Interviewer: Charged loops and exposed backbone lie beside nonpolar side chains at this site, so a binder must cover greasy surface while making up for the water that polar groups lose. The target comes from Streptococcus DNA ligase, and the binder is a nanobody.

The target sequence: MYTAIQASKANSAERLLFGLGIRHVGSKASRILLETFHDMMTLSQASQEEIAAIDSLGTVIAQSLHTYFEQEGSQILLAELKEAGVNLDYLGEKVAADAALSGMTVVLTGKLQRLTRTQAKEKLQKLGANVSGSVSKKTDLVVAGADAGSKLTKAQELGIDIRDEDWLDRL

The starting nanobody: DVQLQASGGGSVQAGGSLRLSCVASQNVKDFISAGWYRQVPGSQRERVALIRRRKIDYAGSVEGRFTISRDNAKNSIYLQMNNLKPEDSAVYYCRALSDLLYWGQGTQVTVSS

How should we read the results?

Designer: Every structure and every effect on binding here comes from calculation rather than experiment. Numbering runs sequentially along each chain, not by an antibody scheme. Each variant is built on the best nanobody so far, the reference, and compared with it.

Interviewer: What comes of valine in place of Asp99 and glutamine in place of Leu101, both in CDR3?

Designer: Predicted affinity falls. Val99 gains a backbone hydrogen bond to target Trp167, and Gln101 still rests on target Ala100. However, binder Leu97 leaves that tryptophan, and binder Arg95 loses its bond to the backbone of target Asp98. Those losses may outweigh the gain.

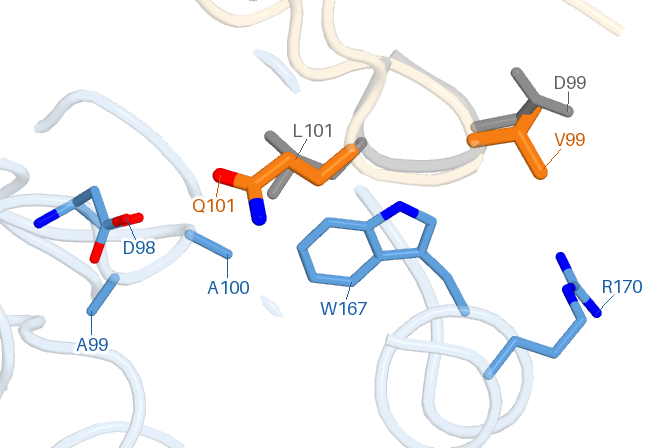
Valine in place of Asp99 and glutamine in place of Leu101 near target Ala100 and Trp167, with old side chains gray, new ones orange and target residues blue. Here and below, any dashes link polar atoms that lie close in one sampled model; some don't hold up in repeat predictions, and the text doesn't count them.

Interviewer: And in CDR2, lysine in place of Arg53 with arginine in place of Lys55?

Designer: The calculation favors this pair, which becomes the reference. Lys53 keeps the salt bridge to target Asp161 and packs against it. Whereas Lys55 has no steady partner, Arg55 forms a salt bridge with target Asp140, lies against target Lys138 and hydrogen-bonds to its backbone. Arginine's broad guanidinium group can serve several acceptors at once, a plausible advantage, though the mutations cannot be credited separately.

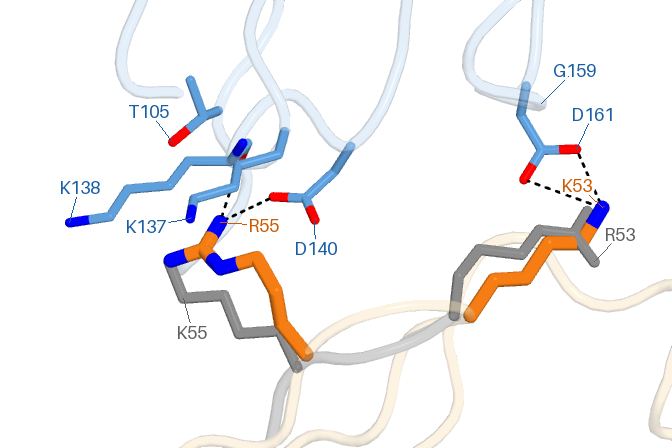
Lysine in place of Arg53 and arginine in place of Lys55, with target Lys138, Asp140 and Asp161.

Interviewer: What about alanine in place of Ser33, in CDR1?

Designer: Predicted affinity rises, and the alanine is carried forward. Both residues sit against target Met104, so no new contact explains it. Perhaps dropping a hydroxyl makes burial beside methionine less costly.

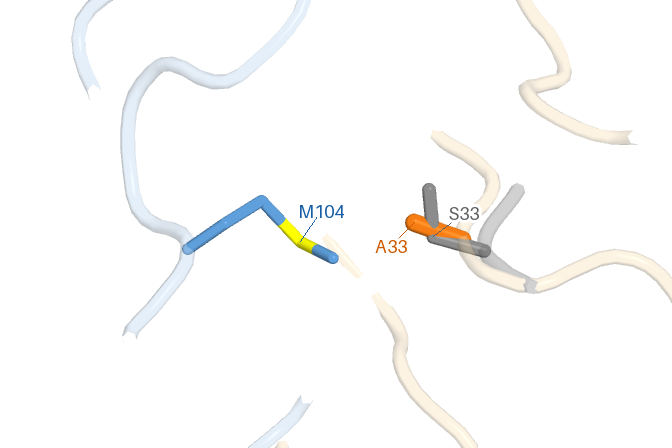
Alanine in place of Ser33, with target Met104.

Interviewer: How does CDR3 take methionine in place of Leu97 and aspartate in place of Leu100?

Designer: Together they are expected to hurt. Met97 keeps target Trp167 and also reaches target Ala100 and Leu101, but Asp100 only grazes target Arg170, against which the leucine packs. A carboxylate that forms no salt bridge may be a poor trade for that packing.

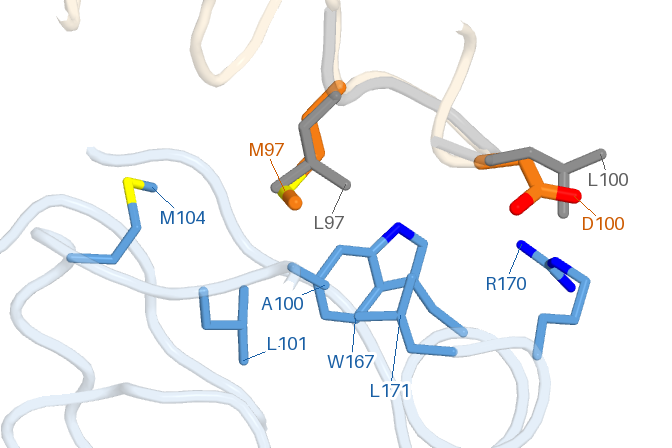
Methionine in place of Leu97 and aspartate in place of Leu100, with target Trp167 and Arg170.

Interviewer: And lysine in place of Leu97, alone?

Designer: That is strongly disfavored by the calculation. Leucine lies against target Trp167, while the lysine variant cannot be placed reliably, so its contacts are unknown. A charge in these nonpolar surroundings is a likely problem.

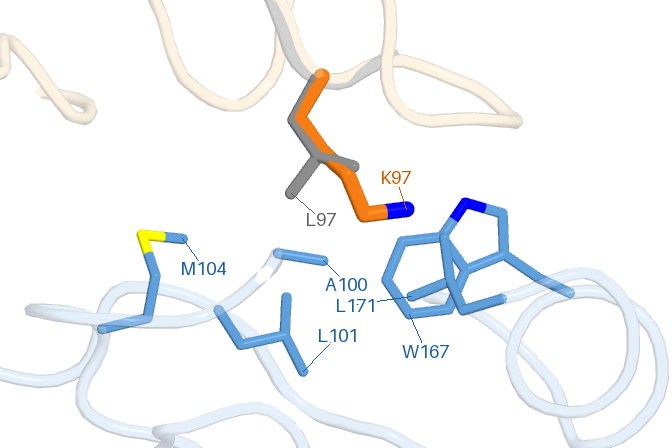
Lysine in place of Leu97, laid onto the earlier design's pose, with target Met104, Trp167 and Leu171.

Interviewer: Suppose CDR2 has asparagine in place of Arg54, while CDR3 has glycine in place of Ser98 and arginine in place of Leu100?

Designer: Predicted affinity increases, and all three enter the reference. The contacts do not explain why. Asn54 gives up a hydrogen bond to the backbone of target Leu158, Gly98 keeps the backbone bond to target Trp167, and Arg100 exchanges packing against target Arg170 for a normally repulsive closeness of like charges.

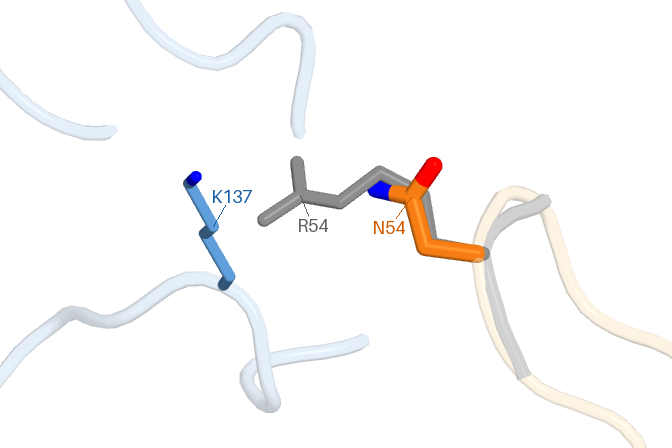
Asparagine in place of Arg54 near target Lys137, with the old binder laid onto the new pose.

Interviewer: What does glutamine in place of Arg52 do in CDR2?

Designer: Predicted affinity falls steeply. Arg52 forms a salt bridge with target Asp140, bonds to the backbone of target Gly103 and leans on target Met104. Glutamine still touches and hydrogen-bonds to the aspartate but loses the rest, suggesting that both charge and reach matter.

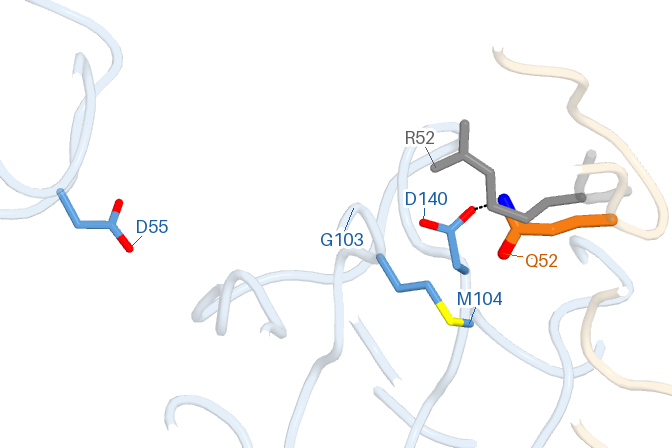
Glutamine in place of Arg52, with target Gly103, Met104 and Asp140.

Interviewer: And tryptophan in place of Leu101?

Designer: It is predicted to be highly deleterious. Leucine fits against target Ala100, but with tryptophan no dependable arrangement of the complex emerges. The indole may be too bulky, although there are no contacts to confirm that.

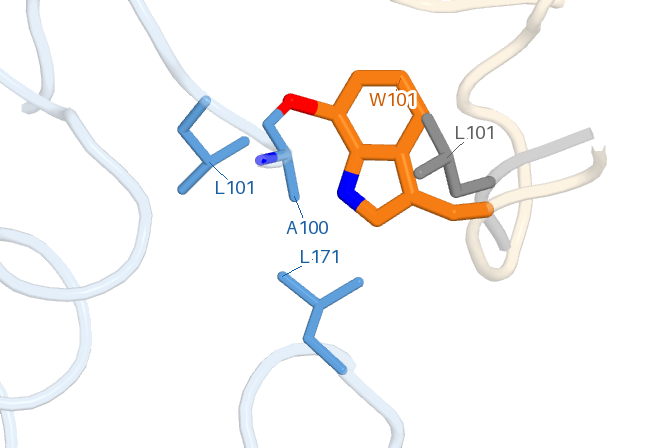
Tryptophan in place of binder Leu101, with target Ala100, Leu101 and Leu171.

Interviewer: Within CDR3, what about tyrosine in place of Arg95, glutamate in place of Asp99 and isoleucine in place of Arg100?

Designer: The calculation heavily disfavors the combination. Arg95 hydrogen-bonds to the backbone of target Asp98, Ala99 and Ala100, whereas tyrosine finds no lasting contact. Glu99 gains a salt bridge to target Arg170, which Ile100 merely brushes. Losing the hold on that loop probably dominates, though this variant does not isolate it.

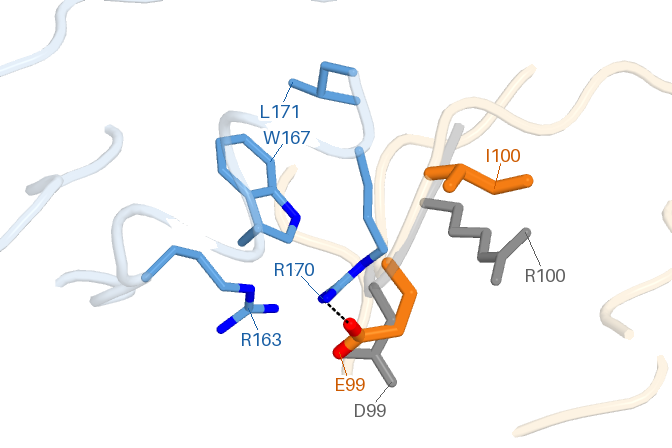
Glutamate in place of Asp99 and isoleucine in place of Arg100, with target Trp167, Arg170 and Leu171.

Interviewer: How about asparagine in place of Ile32 in CDR1, with lysine in place of Asp57 in CDR2?

Designer: Predicted affinity decreases sharply. Ile32 packs against target Asp161, Arg163 and Trp167; asparagine hydrogen-bonds to the first two but loses the tryptophan. Lys57, replacing a scarcely engaged aspartate, bonds to the backbone of target Ala53. New hydrogen bonds must displace bonds to water, so they may not repay the lost nonpolar contact.

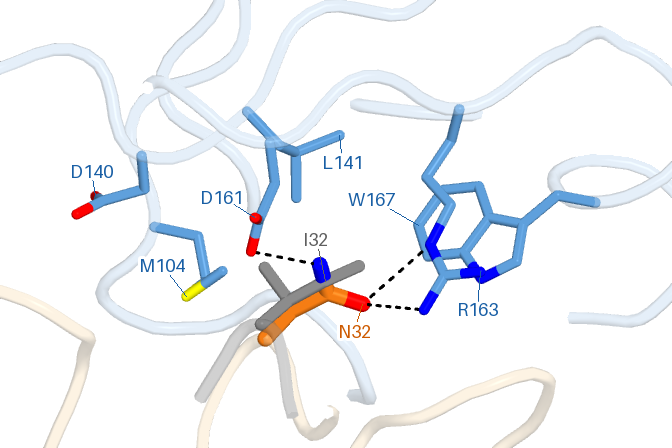
Asparagine in place of Ile32, with target Asp161, Arg163 and Trp167.

Interviewer: And asparagine in place of Asp99?

Designer: That is predicted to be neutral, so the reference stands. A backbone hydrogen bond to target Trp167 gives way to one with target Arg170, plus a bond to target Arg163, apparently an even exchange.

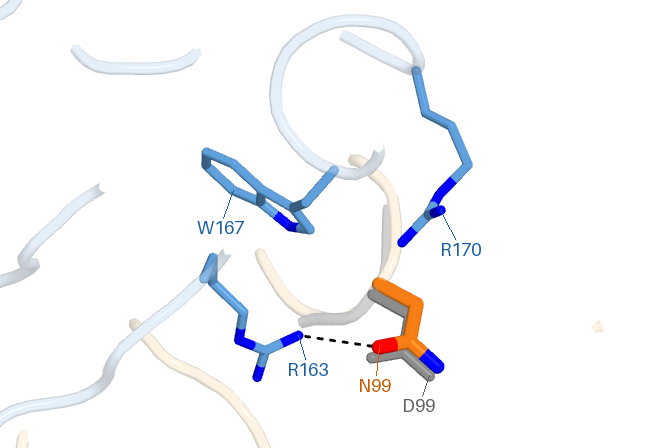
Asparagine in place of Asp99, with target Arg163, Trp167 and Arg170.

Interviewer: What if lysine in place of Asp57 accompanies glycine in place of Leu101?

Designer: The pair is expected to hurt badly. Lys57 gains a salt bridge to target Asp55, but glycine has no side chain to lay against target Ala100, and framework Arg45 of the binder loses its salt bridge to target Asp98. Removing leucine may loosen this region, though the lysine could share the blame.

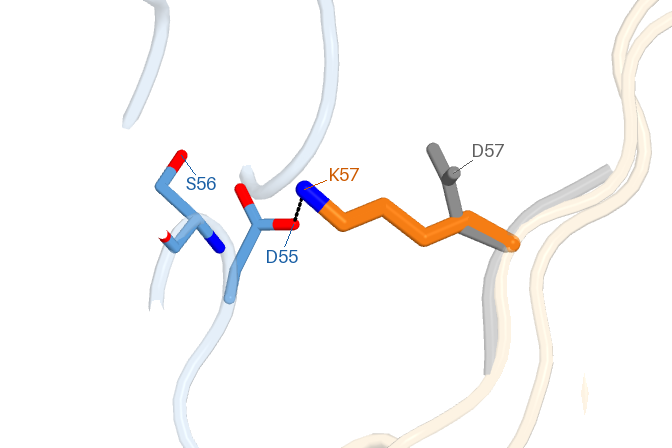
Lysine in place of Asp57 near target Asp55 and Ser56, with the old binder laid onto the new pose.

Interviewer: And histidine in place of Arg55 with phenylalanine in place of Leu101?

Designer: There is a large fall in predicted affinity. In the reference, Arg55 pairs with both Asp55 and Asp140 of the target; the shorter, mostly uncharged histidine holds nothing steadily. Phe101 adds target Leu171 to its contact with Ala100, but the nanobody shifts, losing some packing against target Met104 and Asp98. Either mutation could be responsible.

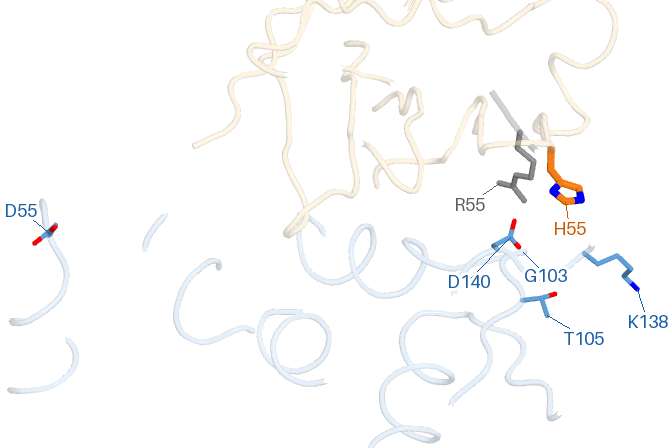
Histidine in place of Arg55, with target Asp55, Lys138 and Asp140.

Interviewer: What happens with serine in place of Asp57?

Designer: Predicted affinity is essentially unchanged, and the aspartate stays. It only skims target Gly103, and serine has no steady partner, so there seems little to lose.

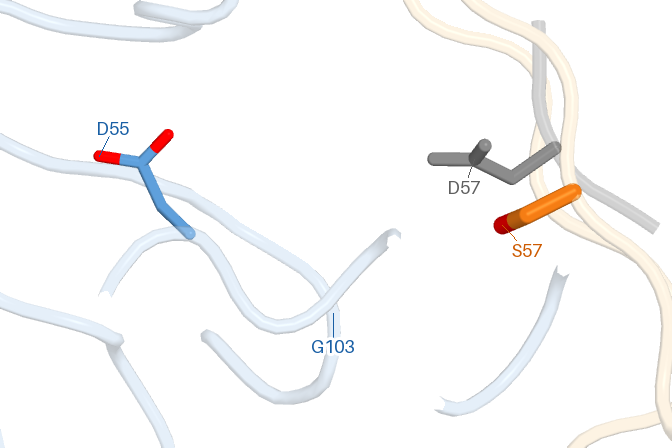
Serine in place of Asp57, with target Asp55 and Gly103.

Interviewer: And isoleucine in place of Arg55?

Designer: The mutation is predicted to be deleterious. Isoleucine preserves the packing against target Lys138 but loses the bond to its backbone and both salt bridges. This suggests that arginine's charged tip contributes something hydrocarbon alone cannot.

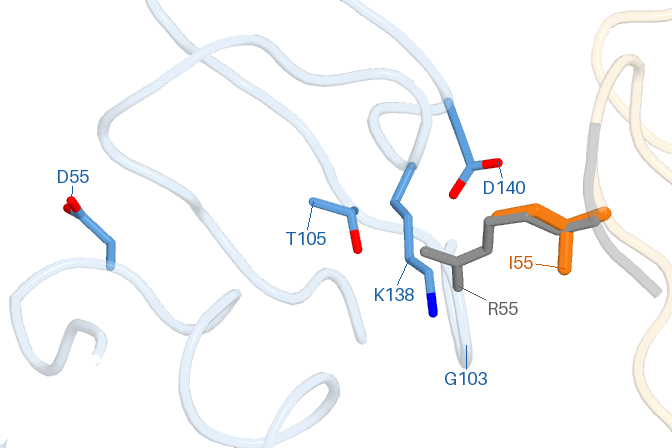
Isoleucine in place of Arg55, with target Asp55, Lys138 and Asp140.

Interviewer: In CDR1, what about glutamine in place of Asp30?

Designer: It is expected neither to help nor to hurt, and is not kept. Either residue hardly reaches target Arg163, consistent with a position on the rim of the interface.

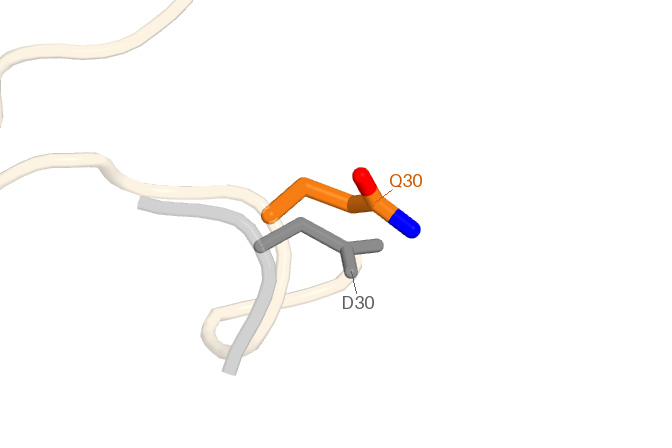
Glutamine in place of Asp30, with no target residue close enough to be drawn.

Interviewer: How do phenylalanine in place of Leu97 and glutamine in place of Leu101 fare?

Designer: They are strongly disfavored by the calculation. Phe97 spreads beyond target Trp167 to the target's Ala100, Leu101 and Leu171. Meanwhile Gln101 nearly loses touch with that alanine, and binder Arg95 loses its bond to the backbone of target Asp98. The same bond disappears in the earlier Gln101 variant, hinting that leucine there supports the arginine's hold.

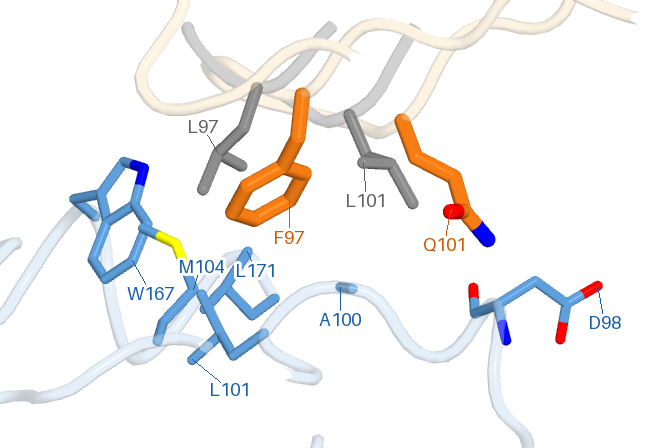
Phenylalanine in place of Leu97 and glutamine in place of Leu101, with target Asp98, Ala100 and Trp167.

Interviewer: What about glutamate in place of Leu50 and aspartate in place of Arg52 in CDR2, plus threonine in place of Gly98 in CDR3?

Designer: Predicted affinity decreases greatly. Glu50 loses leucine's packing against target Gly103, and Asp52 puts a negative charge beside target Asp140, where arginine makes a salt bridge. Thr98 retains the backbone bond to target Trp167. Given the glutamine result, losing Arg52 is probably a major cause, with repulsion adding to it.

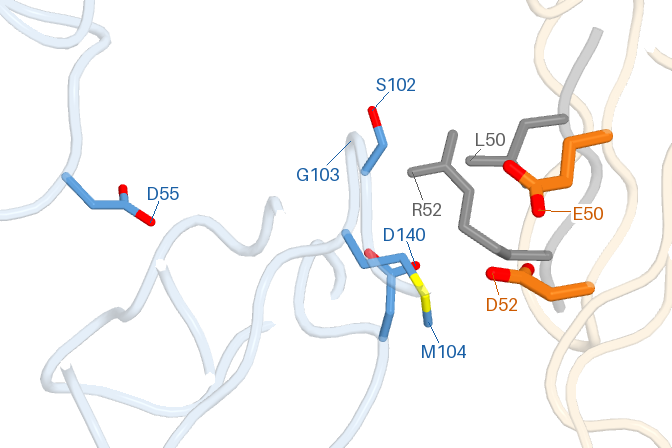
Glutamate in place of Leu50 and aspartate in place of Arg52, with target Ser102, Gly103 and Asp140.

Interviewer: Which design comes out best overall?

Designer: The one that adds Ala33, Lys53, Asn54, Arg55, Gly98 and Arg100 to the starting nanobody. Its predicted affinity is far higher than at the start, and its interface is modelled with confidence.

Its sequence: DVQLQASGGGSVQAGGSLRLSCVASQNVKDFIAAGWYRQVPGSQRERVALIRKNRIDYAGSVEGRFTISRDNAKNSIYLQMNNLKPEDSAVYYCRALGDRLYWGQGTQVTVSS

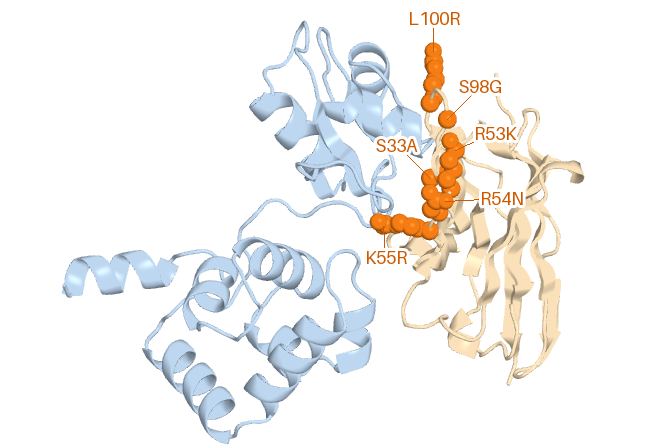
The whole final complex, with the target pale blue, the binder pale orange and side chains that differ from the start as orange spheres.

Interviewer: So what does this target want from a binder?

Designer: The predictions favor long, positive side chains facing its aspartates and exposed backbone. Binder Arg52 and Arg55 converge on target Asp140, and single mutations support both. Binder Lys53 pairs with target Asp161, and binder Arg95 holds the target's backbone from Asp98 to Ala100, though these two change only in combinations. The nanobody's framework Tyr37, Arg45 and Trp103 surround target Asp98 but are never varied.

For packing, the calculation favors modest aliphatic residues: Ala33 against target Met104, Ile32 and Leu97 against target Trp167, and Leu101 against target Ala100. Binder positions 30, 57 and 99 each tolerate an uncharged polar replacement.

The predictions argue against removing the anchoring arginines, putting an acid beside target Asp140, or giving the binder lysine at 97 or tryptophan at 101. In these variants, extra contacts elsewhere do not restore predicted affinity once an anchor is lost.